A site built from an exposed strand edge, a nonpolar patch and charged loops poses a mixed chemical problem: a partner must satisfy backbone hydrogen bonds and cover hydrophobic side chains while accommodating the charges around them. Here the site belonged to the CXXC motif containing zinc binding protein of Euteleostomi, possibly a single domain of it, and the partner was an 88-residue minibinder. Nothing was measured in a laboratory; structures and outcomes alike came from computational prediction.

Target sequence: MGKIALQLKATLENVTNLRPVGEDFRWYLKDSVALKGARGSASMVQKCKLCARENSIEILSNTIKPYNTEDNEKFKTIVEFECRGLEPVDFQPQAGFAAEGTESGTFFGDINLQEKDWTDYDEKAQESVGIYEVTHQFVRC

Starting binder: PRILAERPDRFYIPADGKTFAVLVRITADEPLTDAEWEAAAREVMRAFGAANPGVDPSSLSWYLEPDEEPPEDGLPSRIAVIEFRRKR

In the starting model, the binder's second strand paired with the target backbone, Phe11 with target Leu29 and Ile13 with target Trp27. Binder Phe20, Phe48 and Phe84 gathered around the target's Cys48, Leu50 and Cys51. Each trial made substitutions in the binder and was compared with the baseline, the best design so far.

Trial 1 changed Leu4 to Arg and Arg7 to Leu in the first strand, and predicted binding was much stronger. Position 4 only grazed the target with either side chain. Arg7 had rested on target Leu35 and Gln46 and hydrogen-bonded to the Lys47 backbone; Leu7 lay against Leu35 and Cys48 and made a backbone hydrogen bond to Gln46. Removing a positive charge beside a lysine-bearing loop may have helped, although neither substitution was tested alone. Both entered the baseline.

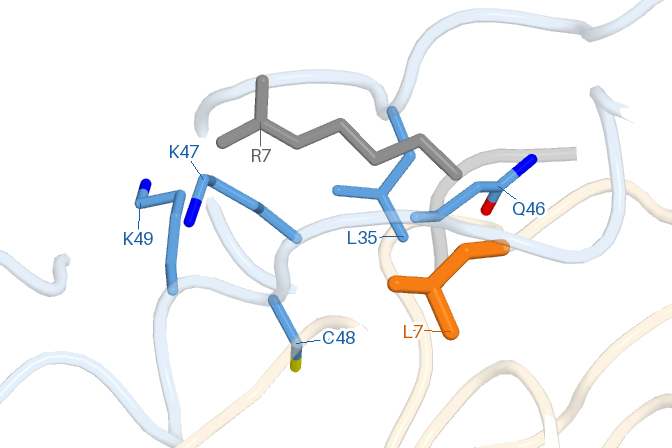
Arg7 to Leu, with the old side chain in gray, the new one in orange, and target residues including Leu35, Gln46 and Cys48 in blue. In every panel, a dashed line is a polar contact in that particular model; the text counts only contacts that most of the models share.

Trial 2 combined Leu7 to Arg with Phe84 to Tyr in the fifth strand, and was predicted to destabilize the complex. The binder shifted on the target, and Arg7 now hydrogen-bonded to the backbone of target Leu50 and Arg53, close to the latter's positive charge. Tyr84 gave up the phenylalanine's contacts with target Leu50 and Cys51 for contact with Glu54 and a hydrogen bond to the Asn55 backbone. Charge repulsion and altered aromatic packing were both plausible costs, and the baseline stood.

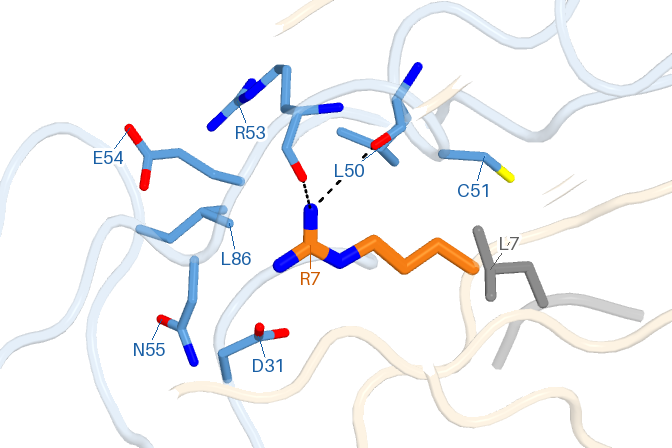
Leu7 to Arg, shown with target Leu50, Cys51 and Arg53.

In trial 3, Ala47 to Leu and Arg86 to Leu together came out far behind in the prediction and were discarded. Position 47, in the helix, lost an already marginal contact. Loop residue Arg86 had hydrogen-bonded to the backbone of target Leu50, Ala52 and Asn55, whereas Leu86 simply leaned on Cys51. Binder Ala51 and Phe84 also lost their packing against target Val45 and Leu50, respectively. Leucine may have offered too little in exchange for those hydrogen bonds, but the paired change left the cause unresolved.

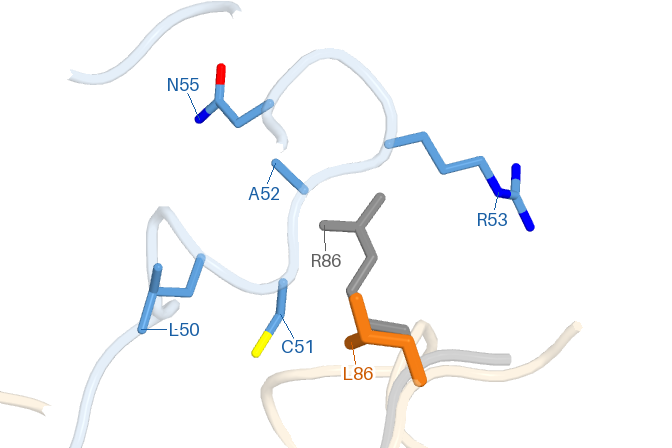
Arg86 to Leu, shown with target Leu50, Cys51, Ala52 and Asn55.

Trial 4, Ala5 to Ile with Arg10 to Ala, was expected to reduce affinity greatly. Ala5 in the first strand had sat against target Met44 with a backbone hydrogen bond to Gln46, but Ile5 only skimmed Ala38, Ser41 and Ala42. In the second strand, Ala10 lost most of the arginine's contact with target Lys30, and binder Asp9 lost its salt bridge to that lysine. A branched side chain may have fitted poorly at position 5, or the long one at position 10 may have been missed. Neither substitution was kept.

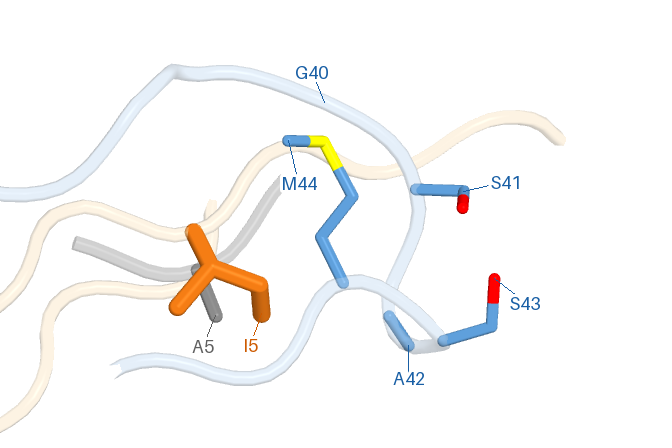
Ala5 to Ile, shown with the target segment from Gly40 to Met44.

With Pro8 to Thr in a loop and Val44 to Ala in the helix, trial 5 came out ahead in the prediction. Neither new residue held a steady contact with the target, and a few contacts elsewhere disappeared, so the interface did not explain the gain. An effect on the binder's own conformation was possible. Both substitutions were carried forward.

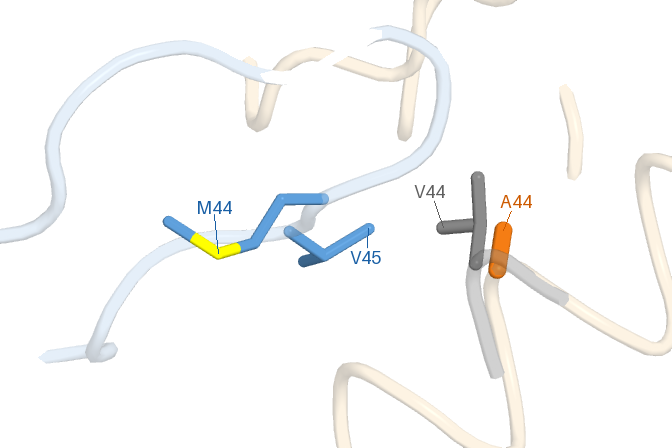
Binder Val44 to Ala, shown with target Met44 and Val45.

Trial 6 changed only Pro14 to Gln, in the second strand, and was predicted to stabilize the complex. Proline had brushed target Phe25, Arg26 and Ile59, while glutamine settled against Asp24. Elsewhere, binder Ala15 gained contact with target Phe25, Phe84 returned to target Leu50, and Glu83 formed a salt bridge with target Arg26. Because proline restricts the backbone, its removal may have let the pairing strand fit better. Gln14 joined the baseline.

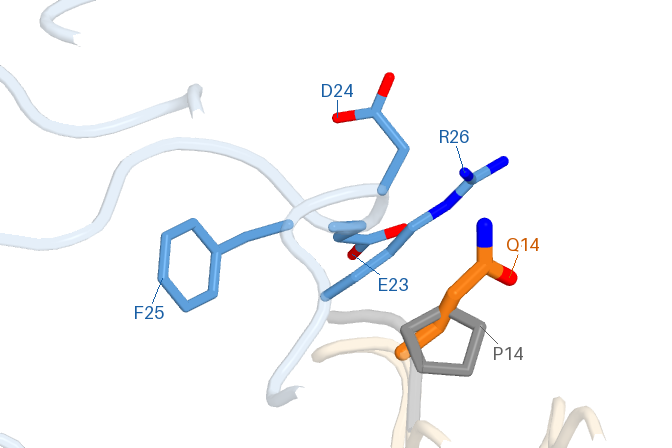
Pro14 to Gln, shown with target Glu23, Asp24, Phe25 and Arg26.

Trial 7 paired Leu7 to Glu with Gln14 to Glu and was predicted to be neutral, leaving the baseline in place. Glu7 kept only a trace of the leucine's contact with target Cys48, and Glu14 still lay against target Asp24 despite their like charges. Binder Asp9 regained its salt bridge to target Lys30, perhaps offsetting lost packing. This tolerance suggested that avoiding arginine at position 7 mattered more than having leucine there.

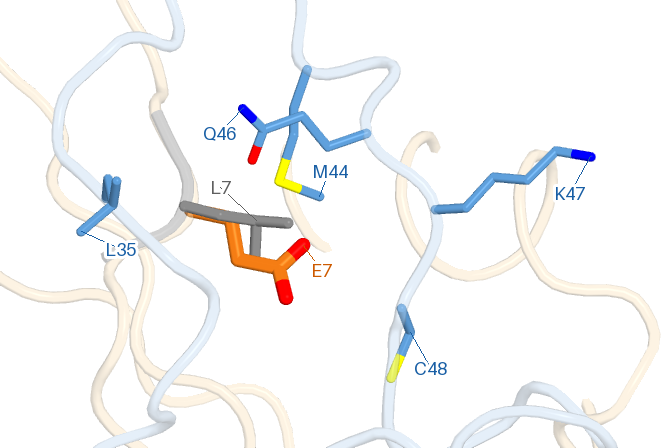
Leu7 to Glu, shown with target Met44, Gln46, Lys47 and Cys48.

Gly54 to Leu, in trial 8, left predicted binding about the same. The loop glycine had scarcely reached target Cys51, and leucine lay along target Arg53. The added contact, made with a flexible charged residue, apparently contributed little, and glycine was retained.

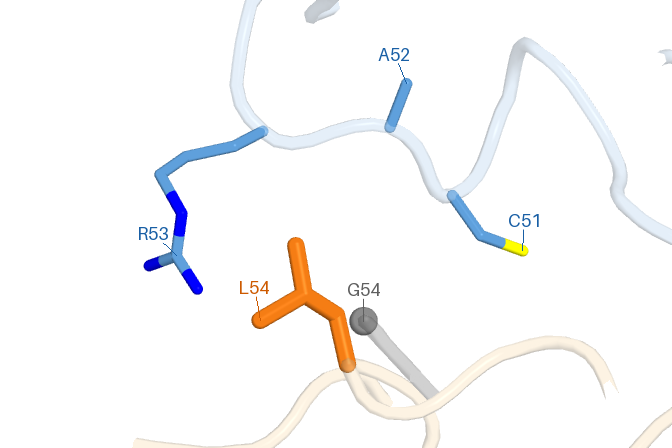
Gly54 to Leu, shown with target Cys51, Ala52 and Arg53.

Trial 9 changed Glu69 to Gln, with no appreciable effect on expected affinity. This loop residue had only a glancing contact with target Lys30, and glutamine had no steady contact at all. The charge was probably too peripheral to matter, and the baseline was unchanged.

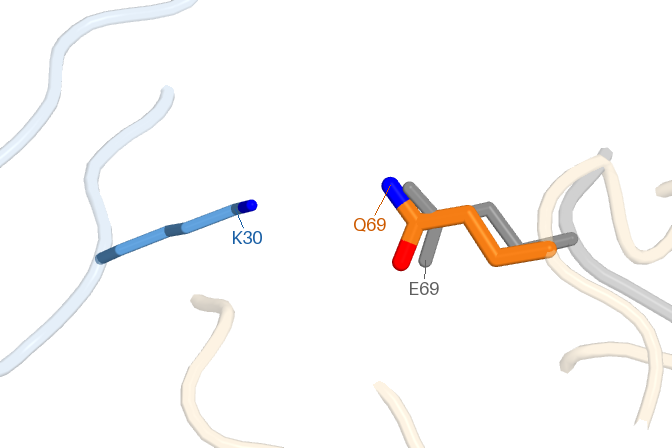
Glu69 to Gln, shown with target Lys30.

In trial 10, Ala15 to Lys and Val22 to Lys came out level with the baseline in the prediction and were not adopted. Loop residue Lys15 kept its backbone pairing and packing with target Phe25 but lost both with Glu23. In the third strand, where valine had hardly touched the target, Lys22 formed a salt bridge with target Asp31 and contacted Cys48. Gains and losses may have cancelled.

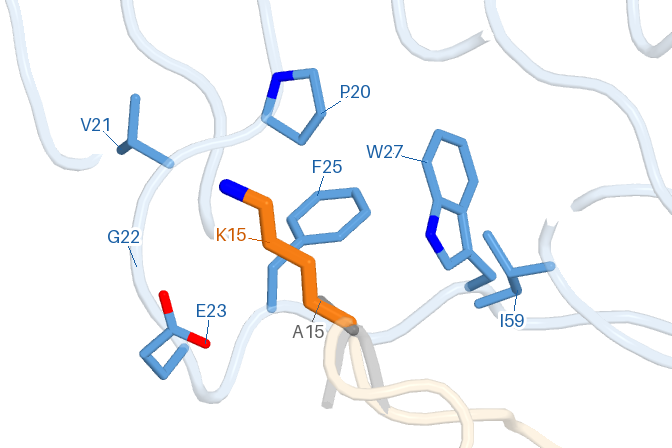
Ala15 to Lys, shown with target Glu23, Phe25 and Trp27.

Trial 11, Gln14 to Ala with Ala47 to Leu, was predicted to be neutral, and neither was kept. Ala14 lost the contact with target Asp24, while Leu47 reached target Met44. This supported the inference that trial 6 owed more to losing proline than to gaining glutamine. The tolerance of Leu47 also pointed toward Leu86 as the liability in trial 3, although the backgrounds differed.

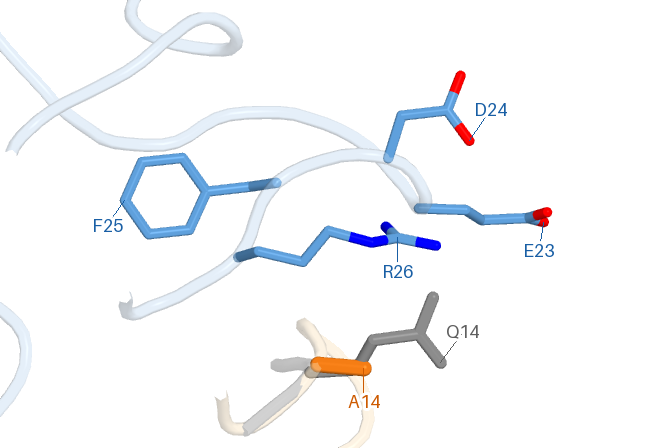
Gln14 to Ala, shown with target Asp24, Phe25 and Arg26.

Trial 12 changed Phe11 to Trp and Arg86 to Phe, and predicted binding hardly moved. Trp11 preserved the backbone pairing with target Leu29 and the packing against Leu29, Leu50 and Ile57, though not against Lys30 and Asp31. Phe86 exchanged hydrogen bonds to the target backbone for contact with Leu50 and Cys51. Those bonds thus seemed replaceable, perhaps because an aromatic ring covered more of the patch than leucine had. The baseline remained.

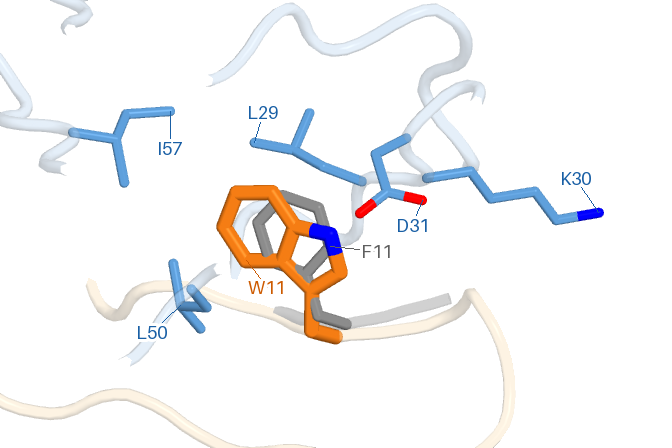
Phe11 to Trp, shown with target Leu29, Lys30, Asp31, Leu50 and Ile57.

When trial 13 combined Ile3 to Val with Phe11 to Trp, expected affinity was again similar, and the pair was set aside. Position 3 in the first strand lost only a faint contact with target Met44. Trp11 kept the strand pairing and its main nonpolar partners and also reached target Val33, suggesting room for either aromatic ring.

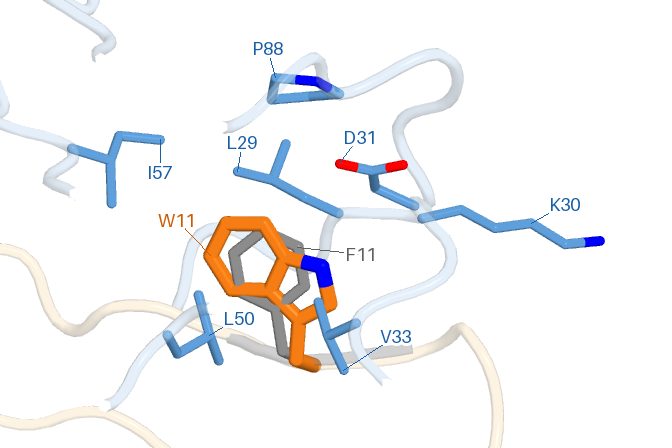
Phe11 to Trp, shown with target Leu29, Val33, Leu50 and Ile57.

Glu6 to Ala and Gln14 to Ala, in trial 14, were predicted neither to stabilize nor to destabilize the complex. Glu6 in the first strand had no steady partner, and Ala6 merely brushed target Met44 and Gln46. Ala14 again gave up contact with target Asp24 at no evident cost. The baseline stood.

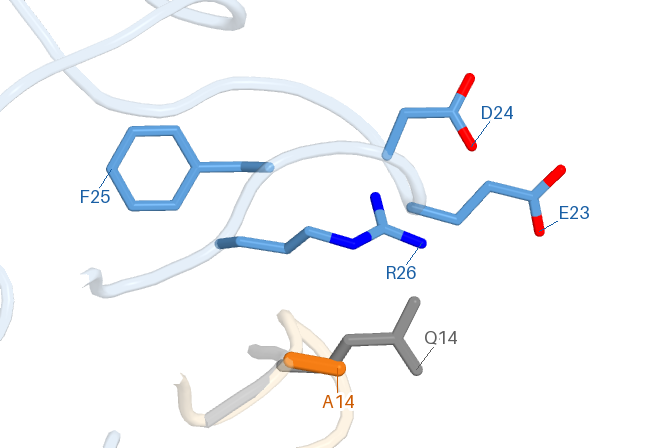
Gln14 to Ala, shown with the target segment from Glu23 to Arg26.

Trial 15 changed Ile13 to Val and Ala47 to Gly and came out about even in the prediction. Val13 no longer reached target Phe81 but kept the backbone pairing with Trp27 and the contacts with Ile57 and Ile59, as suited a branched, strand-favoring residue. Position 47 remained marginal, and neither substitution was carried forward.

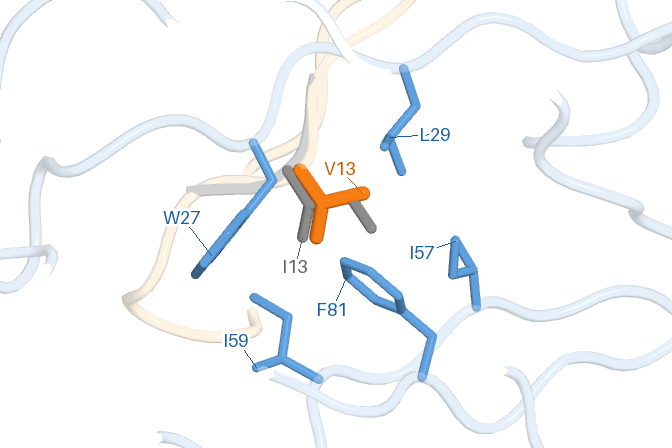
Ile13 to Val, shown with target Trp27, Ile57, Ile59 and Phe81.

Trial 16, Glu83 to Tyr in the fifth strand, was predicted to be deleterious. The salt bridge to target Arg26 became a hydrogen bond, and binder Tyr63 lost its own hydrogen bond to that arginine. New salt bridges from binder Asp9 and Arg10 to target Lys30 and Asp90 did not make up the difference. A carboxylate appeared to suit Arg26 better than a neutral phenol, and Glu83 stayed.

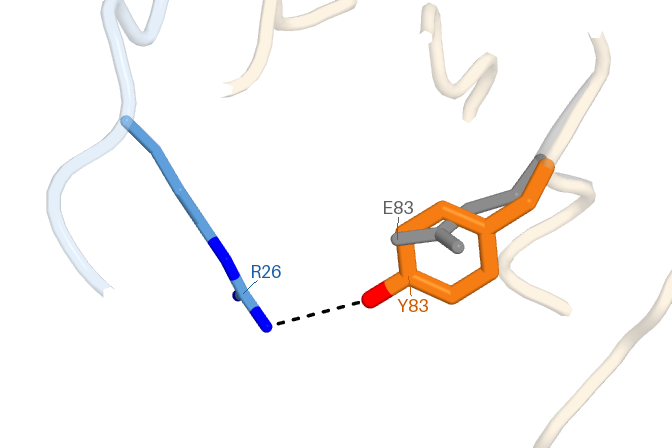
Glu83 to Tyr, shown with target Arg26.

The best design overall was that of trial 6, carrying Leu4 to Arg, Arg7 to Leu, Pro8 to Thr, Pro14 to Gln and Val44 to Ala. Its interface was modelled with confidence, and its predicted binding was much stronger than that of the starting binder.

Final binder: PRIRAELTDRFYIQADGKTFAVLVRITADEPLTDAEWEAAAREAMRAFGAANPGVDPSSLSWYLEPDEEPPEDGLPSRIAVIEFRRKR

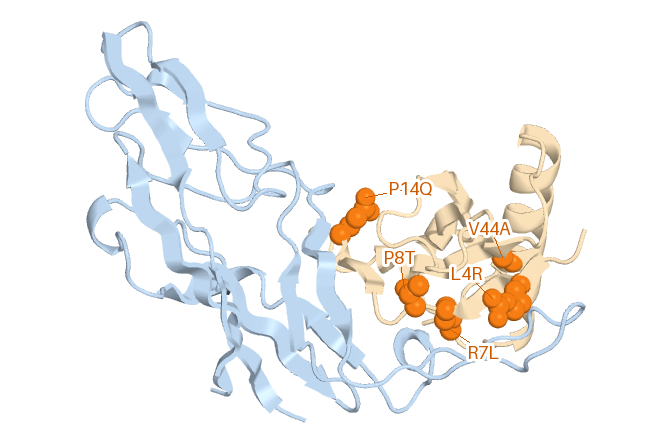
The final complex, with the target in pale blue, the binder in pale orange and side chains that differ from the start as orange spheres.

For this target, the predictions favored a binder that paired its backbone with target Glu23, Phe25, Trp27, Leu29 and Asp31. Along that stretch, the binder carried an aromatic side chain at position 11, a branched nonpolar one at 13, and glutamine, glutamate or alanine in preference to proline at 14. Binder phenylalanines at 20, 48 and 84 covered the target's Cys48, Leu50 and Cys51, and an acidic residue at 83 was favored opposite target Arg26. Position 86 served with arginine bonding to the target backbone or, in one paired trial, with phenylalanine.

The predictions argued most directly against Pro14 and Tyr83 in the binder. Arg7, Tyr84, Leu86, Ile5 and Ala10 were also suspect, though only on the evidence of paired substitutions, so a small residue at 5 and arginine at 10 remained the safer choices. Extra contacts at the rim brought no predicted gain.